# Tuning a nanobody against a Thermoproteaceae nucleotidyl transferase domain

The surface this nanobody covers combines helices, strands and their connecting loops. One helix presents glutamate and lysine beside isoleucine and cysteine, while neighbouring strands offer leucines and a tryptophan. It belongs to a polymerase nucleotidyl transferase domain-containing protein from Thermoproteaceae.

Target sequence: MYFRKTLLKMHSEIETWIKRLCEQGYTVVLFGSRARGEARIDSDWDVVVIGEEAPEPPPNDLAQVHYATPNEAEALVRDFNTIFIDAFYEGKLLCGNADLYSRLKKLAEATTRGLVKTKDGWMPASLPGK

Starting nanobody: EVQLVESGGGVVQPGGSLRLSCAASGFTIGPYYMYWYRQAAGIERELIASITDGGIASYVDSVKGRFTISRDNSENTMYLQMNSLRAEDTGLYYCAALDFGTSVSFGLEEYWGQGTLVTVSS

All structures and binding effects here are computed predictions, not measurements. Residues are numbered sequentially along each chain, without an antibody scheme. Each design is compared with the baseline, the best sequence so far.

## F100->D, T102->H and V104->G

In the binder's CDR3, F100 rests against target I18, K19, W45 and L94. T102 meets target H11, and V104 has no stable partner. Together, these mutations are expected to weaken binding greatly.

The nanobody can no longer be placed reliably. Putting a charged aspartate into a largely nonpolar patch is a plausible cause, although the other mutations may contribute. We keep the starting sequence.

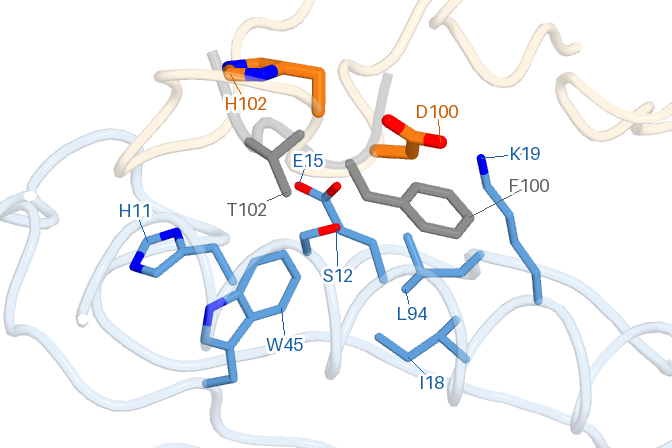
F100->D and T102->H near target H11, I18, W45 and L94, with old side chains gray, new ones orange and target residues blue. The close-ups each come from a single predicted structure, whose polar contacts are dashed; the description keeps to bonds found in a majority of the models.

## I56->R, S105->P and F106->K

CDR2's I56 lies against target E23. In CDR3, S105 grazes target A39, while F106 contacts target R4, L8, H11 and I41 and makes a backbone hydrogen bond to R34. My guess from the modelling is that this combination strengthens binding.

R56 hydrogen-bonds to the backbone of target C22 and E23, whereas binder P105 and K106 make no lasting contact. The new bonds may outweigh the lost aromatic packing. All three mutations enter the baseline.

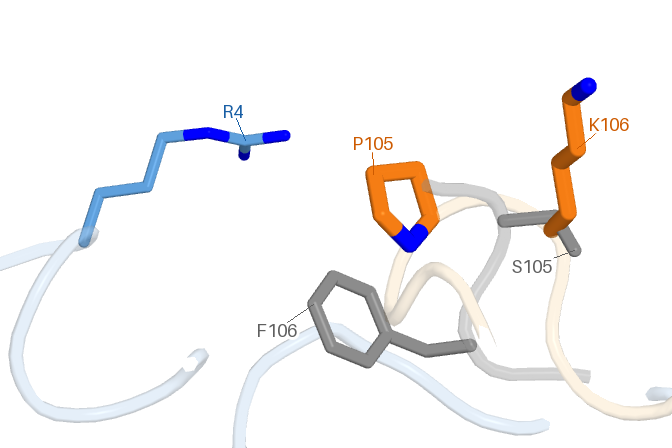
F106->K and S105->P near target R4, with the old binder superimposed on the new pose.

## Y33->F

Y33 in CDR1 sits against target K19, C22, L94 and C95. Removing its hydroxyl is predicted to enhance affinity over the baseline.

F33 retains the first three contacts, and binder D53 gains packing against target K19. This mostly nonpolar site probably suits a ring with no hydroxyl to desolvate. F33 is carried forward.

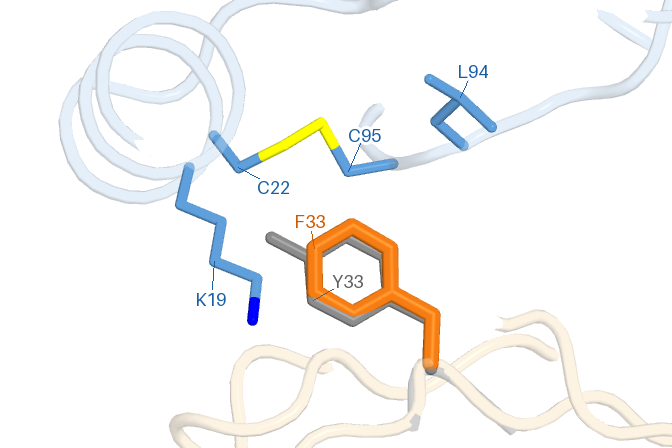
Y33->F beside target K19, C22, L94 and C95.

## S58->D, G101->L and V104->L

CDR2's S58 hydrogen-bonds to the backbone of target G96 and A98. In CDR3, G101 brushes target E15, and V104 now contacts target H11 and bonds through its backbone to R34. Predicted binding with these mutations roughly holds.

D58 rests on target G96 without serine's bonds, L101 meets target E15, and L104 disengages. New hydrogen bonds from binder T52 and G54 to target E23 may offset the losses. The baseline stays.

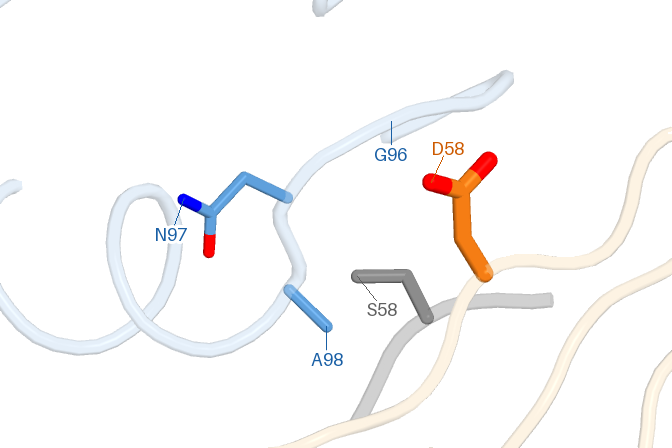
S58->D beside target G96, N97 and A98.

## P31->Q, Y35->M and V104->H

In CDR1, the backbone of P31 bonds to target K19, and Y35 bonds to the backbone of target L93 and L94. V104 contacts target H11 and R34. Introduced together, the mutations compromise predicted affinity.

Q31 only skims K19, M35 and H104 lack stable partners, and binder S58 loses its hydrogen bonds. Methionine cannot replace tyrosine's hydroxyl, which may explain part of the decline. None is retained.

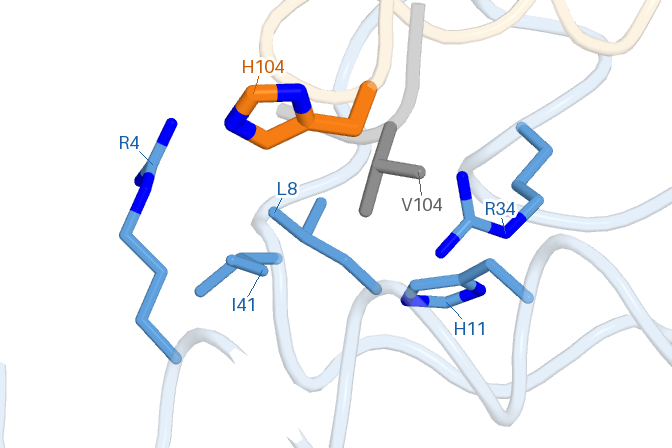
V104->H near target L8, H11, R34 and I41.

## R56->L, G101->Y and K106->R

R56 bonds to the backbone of target C22 and E23, while binder G101 and K106 lightly touch target E15 and G37, respectively. This set is expected to weaken binding.

R106 gains a backbone bond with target A39, but L56 and Y101 make only glancing contact, and binder P31, F33 and D53 lose contacts with target K19. Leucine's lack of side-chain hydrogen-bond donors is a likely factor. We keep the baseline.

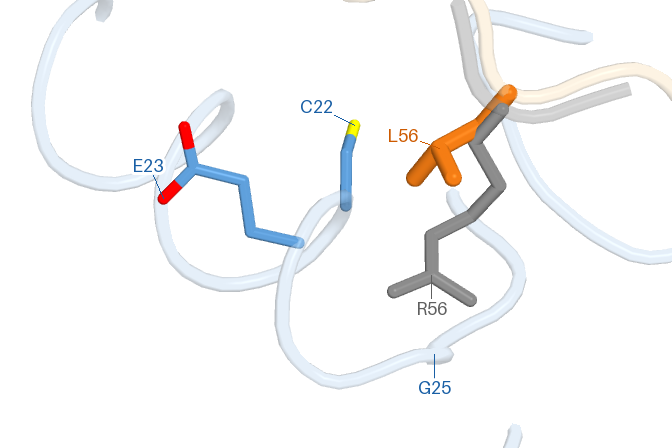
R56->L beside target C22, E23 and G25.

## Y59->L, K106->Q and L108->M

CDR2's Y59 grazes target A98 and D99, and binder K106 grazes target G37. CDR3's L108 leans on target L30 and K92. I expect these mutations to leave binding about unchanged.

L59 and Q106 remain peripheral, while M108 keeps leucine's partners and adds target A35. Methionine apparently fills the same nonpolar role. The baseline stands.

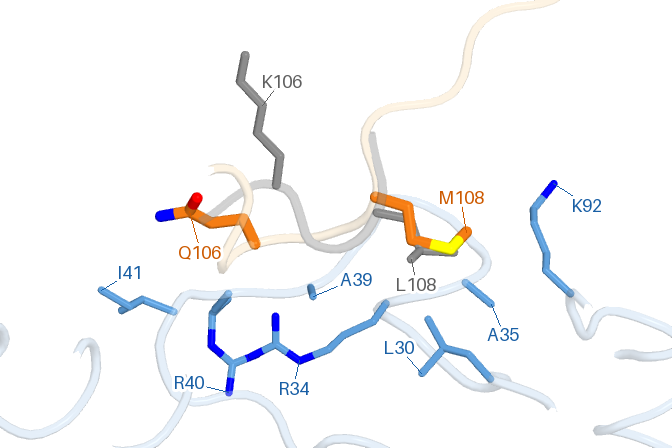
L108->M and K106->Q near target L30, A35, A39 and K92.

## Y59->R

Binder Y59 makes only light contact with target A98 and D99. Compared with the baseline, arginine here is predicted to roughly preserve affinity.

R59 is equally marginal and forms no salt bridge with target D99, suggesting a tolerant position. Binder T102 and P105 gain backbone bonds without evident benefit. The mutation is not kept.

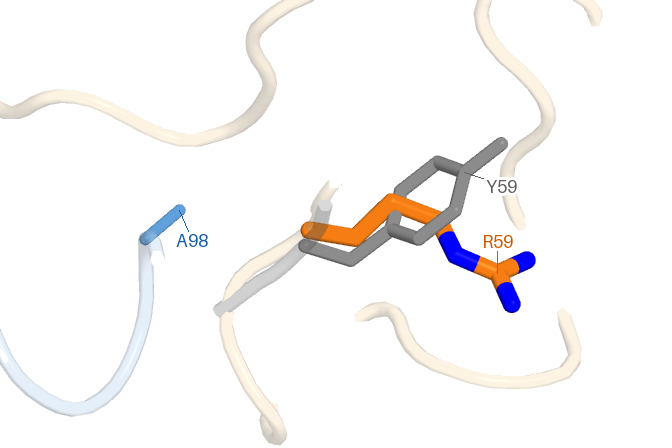
Y59->R near target A98.

## V104->T and L108->I

Binder V104 contacts target H11 and R34, and L108 contacts target L30 and K92. Modelled binding with this pair stays about level.

T104 has no persistent partner, and I108 keeps only L30. The lost contacts may be dispensable, or the mutations may offset each other. The baseline is unchanged.

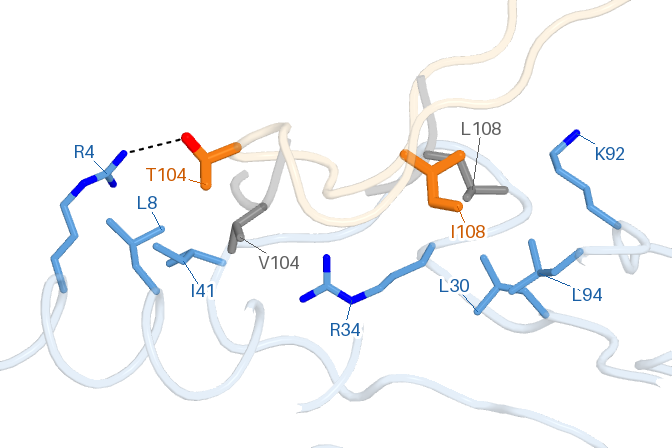
L108->I and V104->T near target L30, R34, I41 and K92.

## P31->D, V104->E and L108->E

Acidic side chains replace binder P31, bonded to target K19; V104, at target H11 and R34; and L108, against target L30 and K92. The resulting computed affinity is severely compromised.

D31 loses the hydrogen bond, E104 disengages, and binder F33 and D53 stop packing against K19. E108 meets L30 without forming a salt bridge to K92. Placing a charge against leucine is probably costly, though its share cannot be separated. All three are discarded.

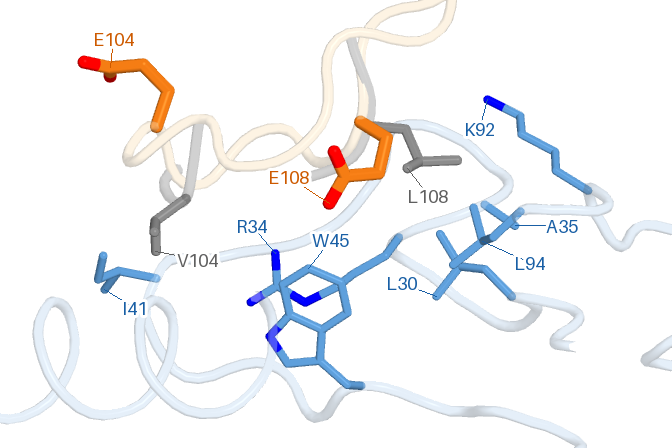
L108->E and V104->E near target L30, R34, W45 and K92.

## P105->S

Binder P105 skims target R4, A39 and R40. Restoring serine is expected to leave binding much as it is.

S105 similarly brushes target A39, R40 and I41. This suggests that proline contributes little to the earlier gain from I56->R, S105->P and F106->K. The baseline retains P105.

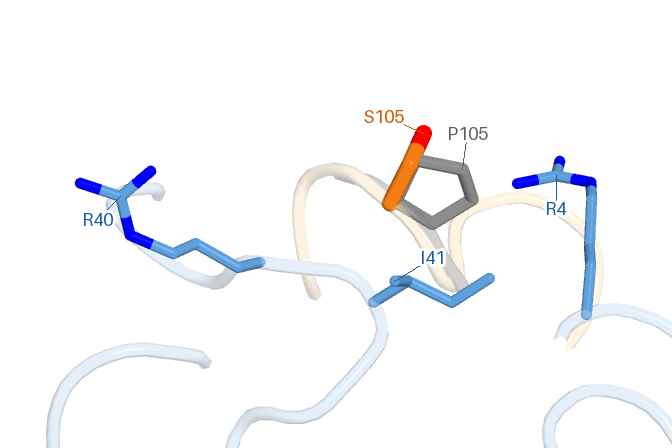
P105->S near target R4, R40 and I41.

## F33->W, T52->R and Y59->L

Binder F33 nestles against target K19, C22 and L94. In CDR2, T52 just reaches target C95, and Y59 grazes target A98 and D99. My prediction is that this combination weakens binding sharply.

No reliable binding arrangement emerges, so contacts cannot explain the result. Since L59 is tolerated in another design, crowding by tryptophan or arginine is the likelier cause. We keep the baseline.

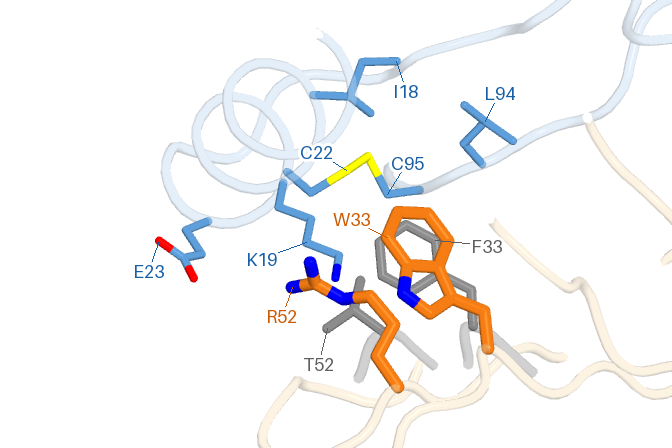
F33->W and T52->R near target K19, C22, L94 and C95.

## R56->N

Binder R56 lies along target E23 and bonds to the backbone of C22 and E23. Against the baseline, asparagine is predicted to reduce affinity.

N56 hardly reaches either residue. Asparagine can donate hydrogen bonds but is probably too short here. This single mutation supports a role for arginine's reach, and R56 stays.

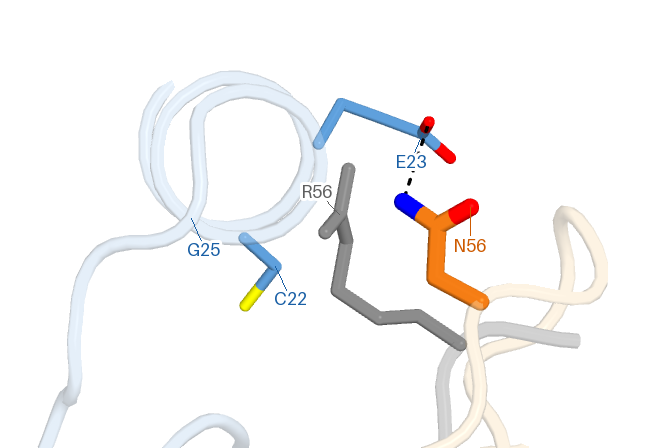
R56->N beside target C22, E23 and G25.

## G54->R and D99->L

Neither G54 in the binder's CDR2 nor D99 in its CDR3 touches the target consistently. Predicted binding with these mutations approximately holds.

R54 settles against target E23, while L99 remains unengaged. Binder P31 loses its bond to target K19 and D53 its packing there, possibly cancelling a gain. This pair is not adopted.

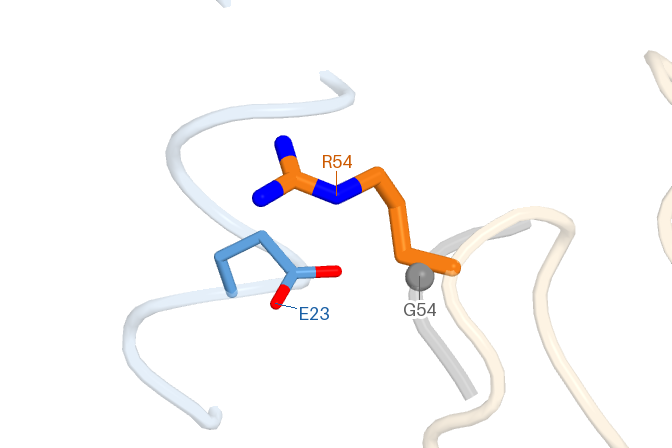
G54->R beside target E23.

## G54->R and V104->T

Binder G54 lacks a stable partner, while V104 contacts target H11 and R34. Introduced together, these mutations give an improved predicted affinity.

R54 meets target E23, T104 has no lasting contact, and binder P105 gains packing with target I41. Arginine may ease repulsion between binder D53 and target E23. Each mutation also appears in a neutral pair, however, so neither earns sole credit. Both are carried forward.

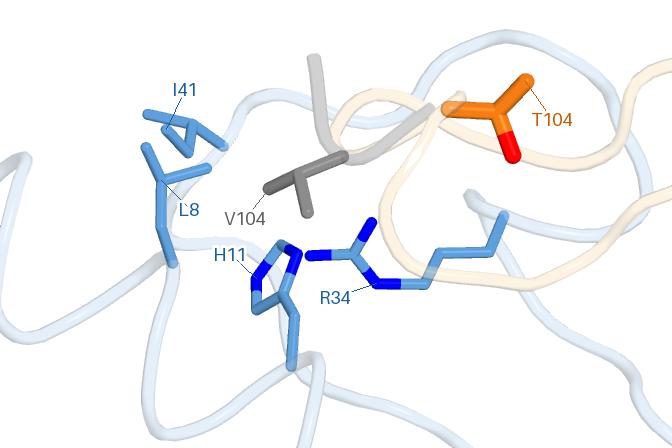
V104->T near target L8, H11, R34 and I41.

## The resulting nanobody

The best design carries Y33->F, G54->R, I56->R, V104->T, S105->P and F106->K. It is predicted to bind far better than the start, with a confidently modelled interface.

Final sequence: EVQLVESGGGVVQPGGSLRLSCAASGFTIGPYFMYWYRQAAGIERELIASITDRGRASYVDSVKGRFTISRDNSENTMYLQMNSLRAEDTGLYYCAALDFGTSTPKGLEEYWGQGTLVTVSS

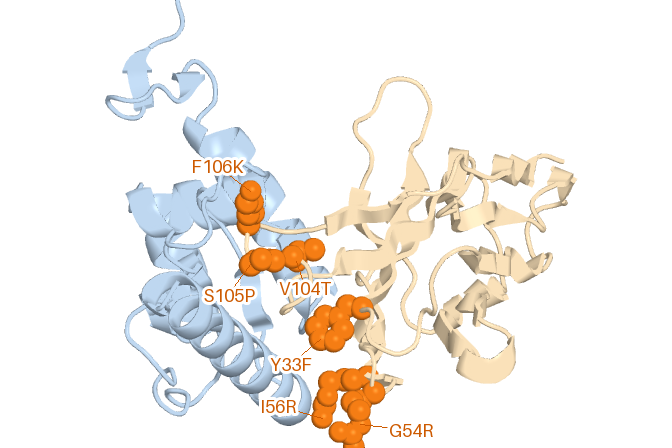
The whole final complex, with the target pale blue, the binder pale orange and side chains that differ from the start as orange spheres.

## What this target wants

The predictions favor a nonpolar centre, with binder F33 and F100 covering target I18, K19, C22, W45 and L94. Phenylalanine is preferred to tyrosine at 33. Binder position 108 suits a hydrophobic side chain against target L30, with leucine, methionine and isoleucine all appearing acceptable.

Around that centre, they favor hydrogen bonds to the target backbone from binder Y35, S58 and R56, with the clearest evidence for a long donor at 56. Binder R54 adds positive charge beside target E23. Salt bridges join binder E46, D53 and E110 to target K106, K19 and K92, respectively, though no mutation tests them.

Binder positions 59 and 105 appear tolerant. The predictions argue against shortening R56 and, less certainly because the mutations come in groups, against acids at 100 or 108, losing Y35, or adding bulk at both 33 and 52.